Designing a nanobody against a DUF956 family protein

The target is a DUF956 family protein from Olsenella, possibly a single domain of it.

Target sequence: MFNDIIEAQIDCNVLTGGFIPKPGMILCGDAGIEFEGINGARQLCIAWNEIALVRVEVFRGDVRELAVHTDVGQVITLVPNDGAALVRAMGSHLGRDTFVAMDEVATEELNPLEKLRDRLRCRESGRQSPP

Starting nanobody (both chains are numbered sequentially): QVQLQESGGGLVQSGGSLRLSCAASRNINGIDIMGWYRQAPGNQRELVASIKRGGSTKYVDSVKGRFTISRDIAENTVYLQMNSLNPEDTAVYYCKGLLVGRYSSDIYWGKGTQVTVSS

Structure prediction before any mutation:
Amino acid sequence: MFNDIIEAQIDCNVLTGGFIPKPGMILCGDAGIEFEGINGARQLCIAWNEIALVRVEVFRGDVRELAVHTDVGQVITLVPNDGAALVRAMGSHLGRDTFVAMDEVATEELNPLEKLRDRLRCRESGRQSPP
Amino acid sequence: QVQLQESGGGLVQSGGSLRLSCAASRNINGIDIMGWYRQAPGNQRELVASIKRGGSTKYVDSVKGRFTISRDIAENTVYLQMNSLNPEDTAVYYCKGLLVGRYSSDIYWGKGTQVTVSS
């Protein structure tokens, strides 16, 4: 088995390459994170030492999603029911500077739907990325 | 998009020291992870040391206590101080930058600098 000990279980939708999230549960354990689908199938396994960085999207104080970036450029997007619990569980294995918070003022990387959502909210005055 | 240029390699006797530099073409506060990798002939490229934007560092076991990664944000430069060198450290040393986006990652490599440690 990938994890010998499961330390936390967080209900979570996972995107690995499509627009349709897969519902299930993220299991945080001694070796890393696993995704368990609603049918009990364990699929995704990422070791703690393979994780380079976790981008954390915060909206109105809530952790809405995490993007897990591996050392080889793989990106897995997690949409948890309880983002704070997931960050806390992962943070027990990852250093604090592995997590980089990103709020919705960073618009140049937004997909079209996120850009529309951002425009309907009054955009915060802030530093813009270089052209 | 990001250009990385290594310098400071050369020939050194066993037990000696070298300091490698990696100059970046953009502000290194905007690069999420920078690091040093090395490749000896016939081997795969391996991690030597890395440093995250927040300052935490990571080292391969064979260099712990001998090598130190550091950075100078004002100079846009990452350093690798290599002490107590031995012939097994002989390799081409590469600077790597990792820049993560919301949905993608970009990896940048320098051209490399040769380090040769004679016995």

All structures and binding outcomes here are computational predictions, and none has been measured.

Trial 1 changes Leu98 to Gln and Gly101 to Arg in the binder's third binding loop, CDR3. The starting design, the first reference, has no reliable pose from which to read contacts. True or false: the two designs should bind about equally?

Result: False; the variant is predicted to bind far better and becomes the reference. Gln98 hydrogen-bonds to the backbone of target Thr70, which leucine's side chain cannot do, and the Arg101 backbone bonds to target His69. These bonds may anchor the loop, though neither substitution can be credited alone.

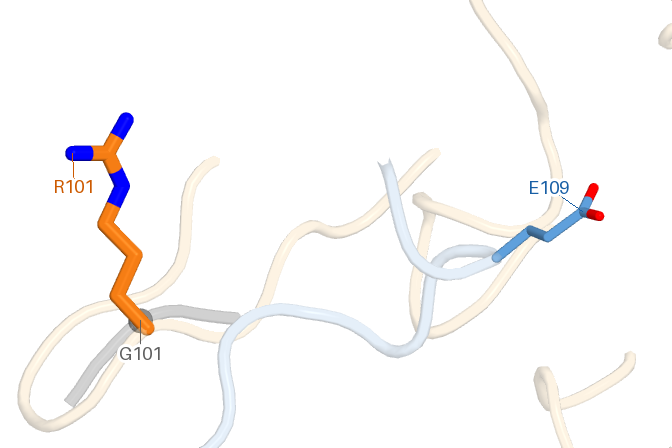
Gly101 to Arg near target Glu109, with the old side chain gray, the new one orange and target residues blue. Dashes in these pictures mark polar contacts in a single prediction; the text goes by what most predictions agree on, which may be fewer bonds.

Trial 2 changes Lys52 to Phe in CDR2, where the lysine rests against target Leu53, Asp97 and Thr98. Would this compromise the binder's hold?

Result: Yes, the modelled hold weakens. Phe52 keeps only target Leu53, the pose shifts, and binder Lys58 loses its salt bridge to target Asp71. A flexible, positive side chain probably suits this acidic neighborhood better than a ring.

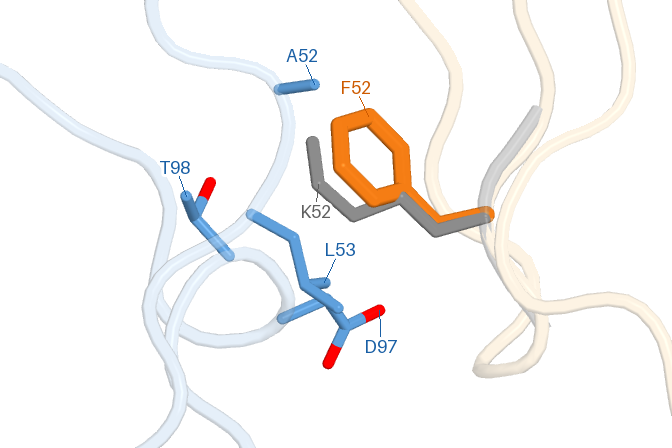
Lys52 to Phe with target Ala52, Leu53, Asp97 and Thr98, the old binder laid onto the new pose.

Trial 3 changes Ser104 to Trp in CDR3. The serine only grazes target His69 and Val75. Does the substitution help or harm?

Result: It harms predicted binding. Trp104 reaches target Leu110 and Glu114, but the binder moves, breaking hydrogen bonds from its Val100 to target Arg55 and its Tyr103 to target Glu65. The bulky ring seems to find new contacts at the expense of better ones.

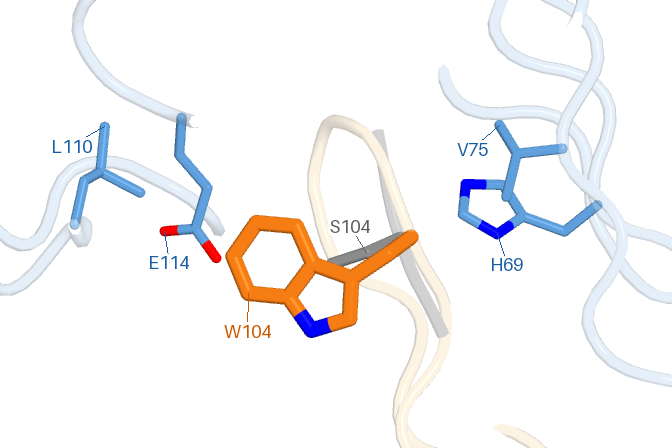
Ser104 to Trp with target His69, Val75, Leu110 and Glu114, the old binder laid onto the new pose.

Trial 4 changes Asn29 to Tyr in CDR1 and Arg102 to Val in CDR3. Asn29 has no lasting contact, while Arg102 forms a salt bridge with target Glu57 and lies against target Met102. Is this variant a stronger binder?

Result: No, it is predicted to be far weaker, with no dependable pose. Losing arginine's charge and reach is a plausible cause, although Tyr29 may contribute.

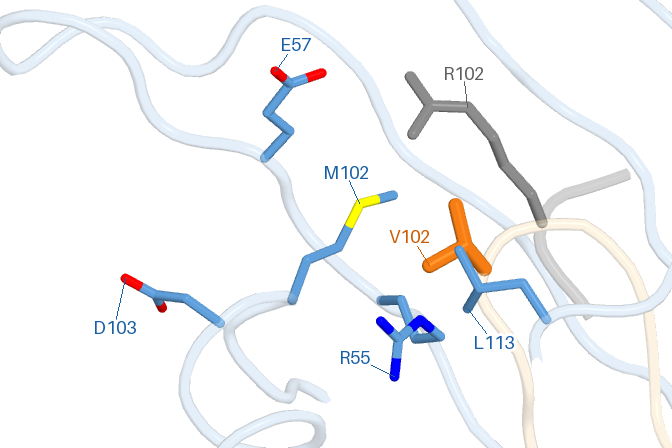
Arg102 to Val with target Arg55, Glu57, Met102, Asp103 and Leu113.

Trial 5 changes Ser56 to Val in CDR2. The serine hydrogen-bonds to target Asp97 through both backbone and side chain. Is this an upgrade or a downgrade?

Result: A predicted downgrade. Val56 touches target Asp97 without either bond, and the shifted binder loses the salt bridge from its Lys58 to target Asp71. A branched, nonpolar side chain may keep the backbone from approaching the aspartate properly.

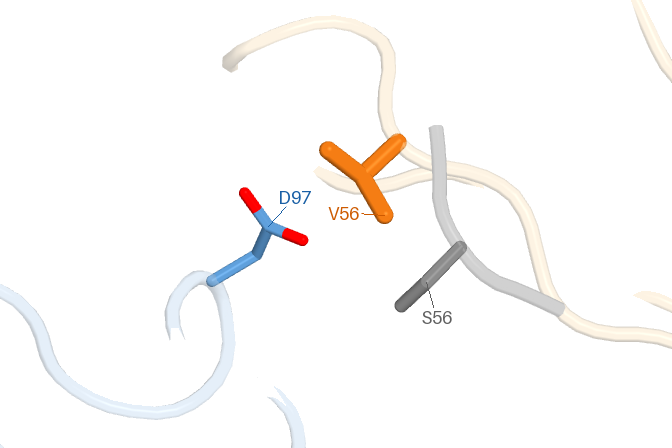
Ser56 to Val beside target Asp97.

Trial 6 changes Gly54 to Ala in CDR2, plus Val100 to Ser and Ile107 to Leu in CDR3. Gly54 brushes target Asp97, and Ile107 contacts target Val72. Val100 nestles against target Leu53, Arg55 and His69, its backbone bonding to that arginine. Should this count as a gain of binding?

Result: No, the prediction is a large loss, and no pose is trustworthy. Removing valine's nonpolar contacts is a likely cause, but the three effects cannot be separated.

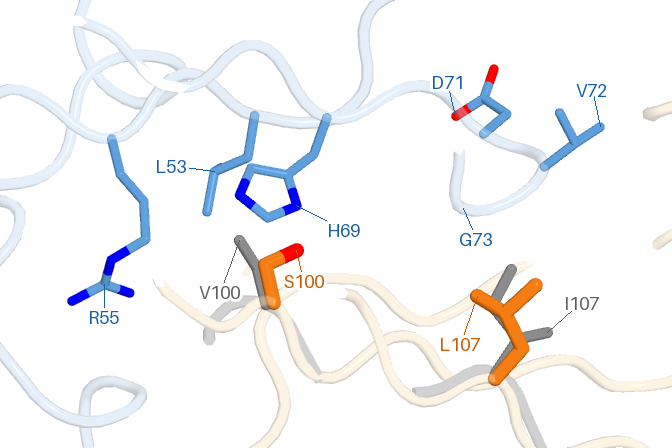
Val100 to Ser and Ile107 to Leu with target Leu53, Arg55, His69, Asp71, Val72 and Gly73, the variant laid onto the earlier pose.

Trial 7 changes Ser56 to Gly, Ser104 to Val and Ile107 to Leu. These residues respectively bond to target Asp97, graze target His69 and Val75, and rest on target Val72. True or false: variant and reference should bind about equally?

Result: False; the variant is computed to bind better, and all three substitutions enter the reference. Gly56 keeps the backbone bond, suggesting that serine's hydroxyl is dispensable. Val104 still makes only light contact, while Leu107 covers target Gly73 as well as Val72. That broader fit may help, but it is not tested separately.

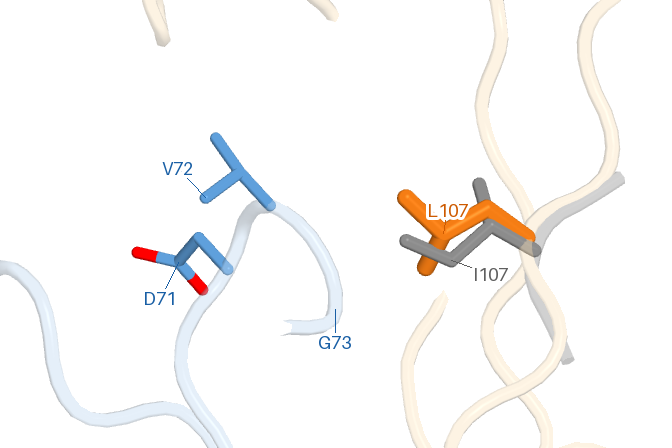
Ile107 to Leu with target Asp71, Val72 and Gly73.

Trial 8 changes Arg26 to Trp in CDR1 and Arg101 to Tyr in CDR3. Arg26 makes no consistent contact, and the Arg101 backbone bonds to target His69. Would the pair compromise the hold?

Result: Yes, severely in the prediction, which yields no reliable pose. Tyrosine could make the same backbone bond, so that contact does not explain it. Losing two positive charges against an acidic target may matter.

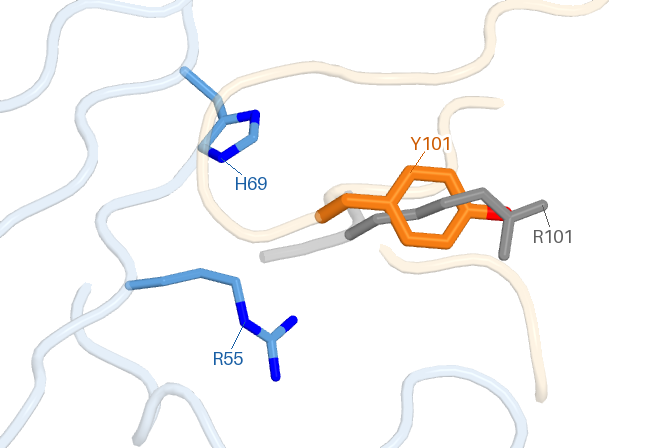
Arg101 to Tyr with target Arg55 and His69, the variant laid onto the earlier pose.

Trial 9 tries Lys52 to Phe on the updated reference, where the lysine lies against target Asp97 and Thr98. Does it help or harm here?

Result: It harms modelled binding. Phe52 keeps both contacts and adds target Leu53, but the pose moves and binder Lys58 loses its bonds to target Asp71 and the target Asn49 backbone. The cost appears to fall elsewhere in the loop.

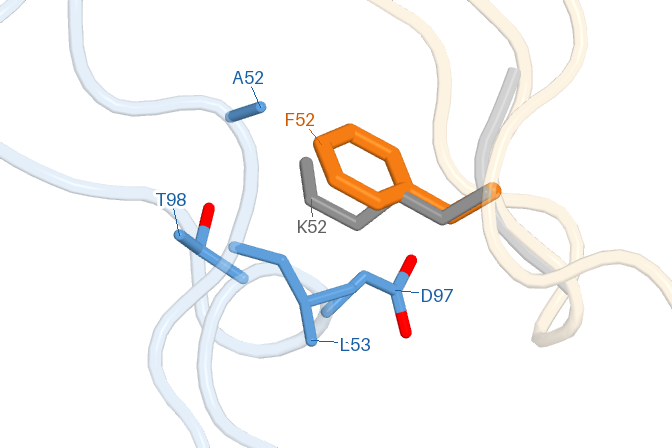
Lys52 to Phe with target Ala52, Leu53, Asp97 and Thr98, the old binder laid onto the new pose.

Trial 10 changes Gly54 to Ser in CDR2, where the glycine just brushes target Asp97. Is this variant stronger than the reference?

Result: Yes, it is predicted to be stronger and becomes the reference. Ser54 sits against target Asp97 and hydrogen-bonds to it, so a small donor beside the carboxylate probably explains the gain. Binder Ser105 also gains contact with target His69, while binder Asp32 eases away from target Leu53.

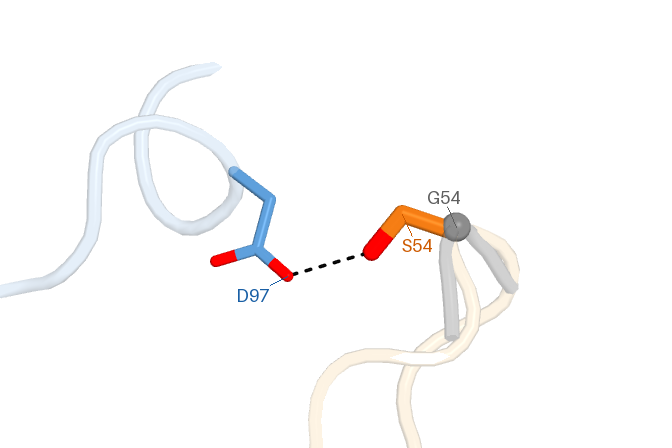
Gly54 to Ser beside target Asp97, the old binder laid onto the new pose.

Trial 11 combines Lys52 to Phe with Leu99 to Met in CDR3. Lys52 now forms a salt bridge with target Asp97 and also touches target Leu53 and Thr98, whereas Leu99 has no stable partner. Upgrade or downgrade?

Result: A computed downgrade. Phe52 keeps those neighbors but cannot form the salt bridge, and Met99 finds no partner. The pose shifts and binder Lys58 again loses target Asp71, which points toward the phenylalanine.

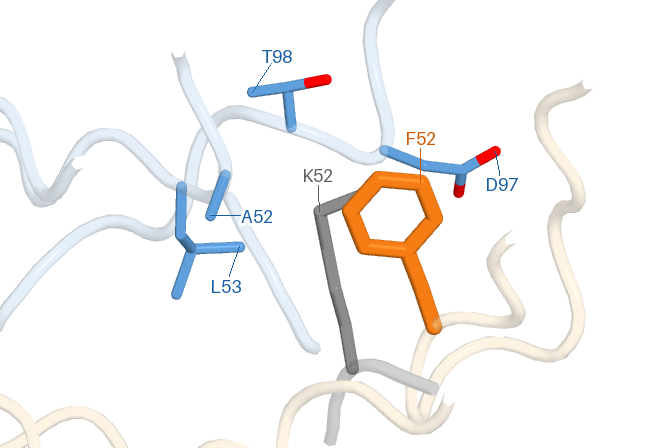
Lys52 to Phe with target Ala52, Leu53, Asp97 and Thr98.

Trial 12 changes Asp32 to Gly in CDR1, along with Leu99 to Met and Val104 to His. Asp32 lightly touches target Leu53 and Arg55, Leu99 has no regular contact, and Val104 skims target His69 and Val75. Is this a gain-of-binding variant?

Result: No, it loses heavily in the prediction and has no credible pose. Such light original contacts do not explain so large a drop.

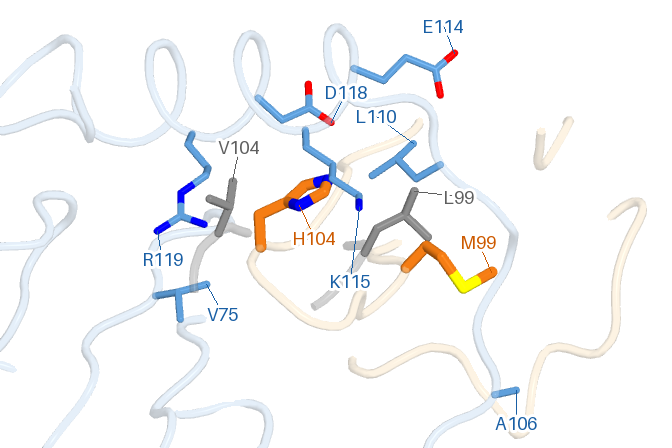
Val104 to His and Leu99 to Met with target Val75, Ala106, Leu110, Glu114, Lys115, Asp118 and Arg119.

Trial 13 makes only Leu99 to Met and Val104 to His, replacing the same unpartnered leucine and lightly touching valine. True or false: this variant should bind about as well as the reference?

Result: False; it is expected to bind worse. Both positions keep their contact pattern, but binder Arg102 loses its backbone bond to target His69, and binder Tyr103 leaves target Glu65. The loop seems disturbed. The milder drop suggests that Gly32 added to the damage in trial 12.

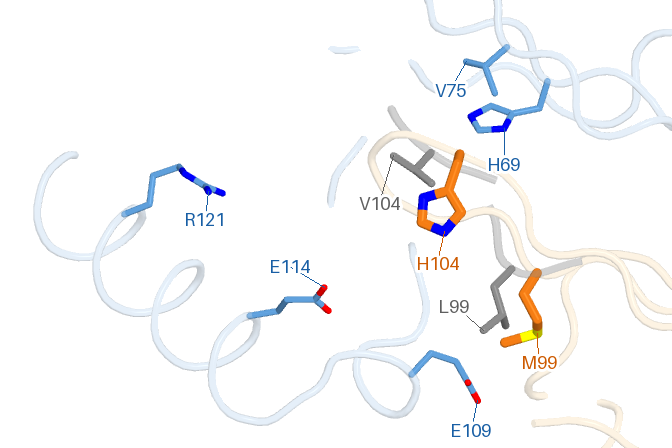
Val104 to His and Leu99 to Met with target His69, Val75, Glu109, Glu114 and Arg121.

Trial 14 changes Gly30 to Ser in CDR1, with Asp32 to Gly and Val104 to His. Gly30 grazes target Ala106, and the other two make the light contacts described above. Would this compromise the hold?

Result: Yes, the predicted hold loosens. Ser30 still grazes target Ala106, Gly32 loses contact, and His104 additionally brushes target Gly73. In the shifted pose, CDR3 gains bonds elsewhere, but the binder's Arg101 and Arg102 backbones release target His69, apparently a poor trade.

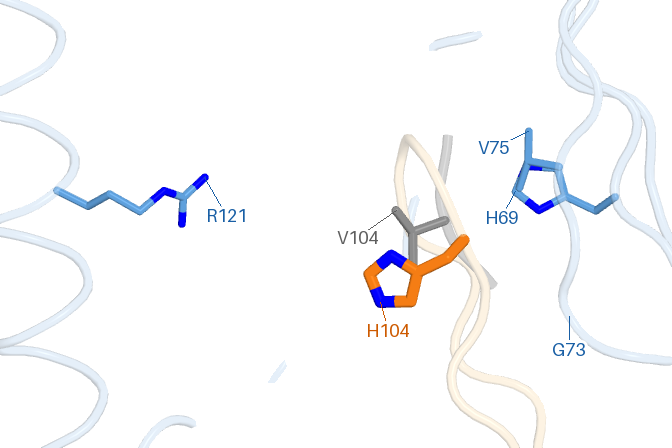
Val104 to His with target His69, Gly73, Val75 and Arg121.

Trial 15 tests Val104 to His alone, at the edge of target His69 and Val75. Does it help or harm?

Result: It harms computed binding. His104 settles against target Asp118, the pose shifts, and binder residues 100 to 102 lose their backbone bonds to target Arg55 and His69. As with tryptophan, a ring here seems to pull the loop out of place.

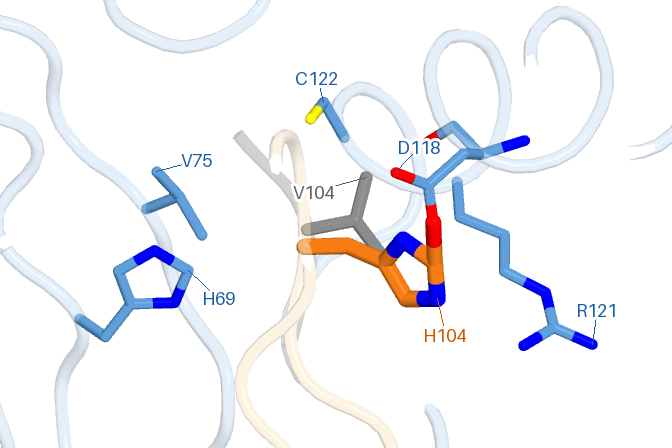
Val104 to His with target His69, Val75, Asp118, Arg121 and Cys122.

Trial 16 pairs Asp32 to Gly with Lys52 to Phe. Asp32 skims target Leu53 and Arg55, while Lys52 touches target Leu53 and Thr98 and bridges to target Asp97. Is this variant stronger?

Result: No, it is predicted to be about equivalent, so the reference stays. Gly32 makes no steady contact, Phe52 keeps lysine's neighbors, and the shift again separates binder Lys58 from target Asp71. New contacts may compensate: binder Ile33 meets target Leu53, and binder Leu99 and Val100 engage target Ala106.

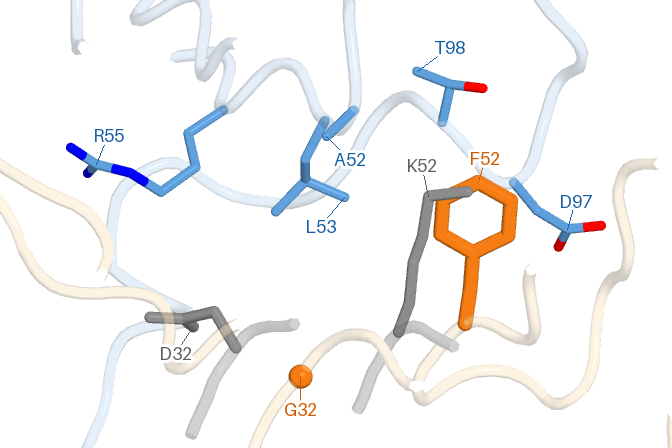
Lys52 to Phe and Asp32 to Gly with target Ala52, Leu53, Arg55, Asp97 and Thr98.

The best design comes from trial 10 and carries Ser54, Gly56, Gln98, Arg101, Val104 and Leu107. It is predicted to bind far better than the start, with moderate confidence in its interface.

Final sequence: QVQLQESGGGLVQSGGSLRLSCAASRNINGIDIMGWYRQAPGNQRELVASIKRSGGTKYVDSVKGRFTISRDIAENTVYLQMNSLNPEDTAVYYCKGQLVRRYVSDLYWGKGTQVTVSS

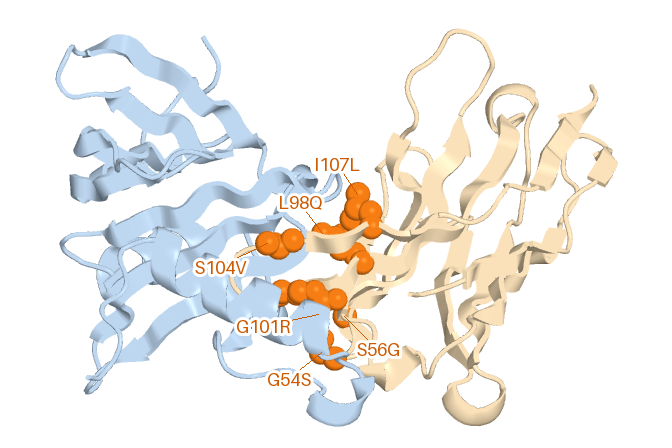
The final complex, with the target pale blue, the binder pale orange and side chains that differ from the start as orange spheres.

For this target, the predictions favor a CDR2 that complements two aspartates. Binder Lys52 and Lys58 supply positive charge to target Asp97 and Asp71 respectively, while a small donor at binder position 54 and an unhindered backbone at 56 also bond to target Asp97.

In CDR3, they favor polar Gln98 at the target Thr70 backbone, with nonpolar Val100 against target Leu53 and His69 and Leu107 against target Val72 and Gly73. The backbones of binder residues 100 to 102 hold target Arg55 and His69, binder Arg101 pairs with target Glu114, and binder Tyr103 bonds to target Glu65. Several of these preferences rest on contacts or combined substitutions rather than single tests.

The predictions disfavor rings at binder position 104, valine at 56 and phenylalanine at 52, which at best breaks even in combination. Variants that replace Val100, Arg101 or Arg102 also fare poorly, though none of those changes is tested alone. A new contact generally appears worthwhile only when the existing hydrogen bonds and salt bridges survive it.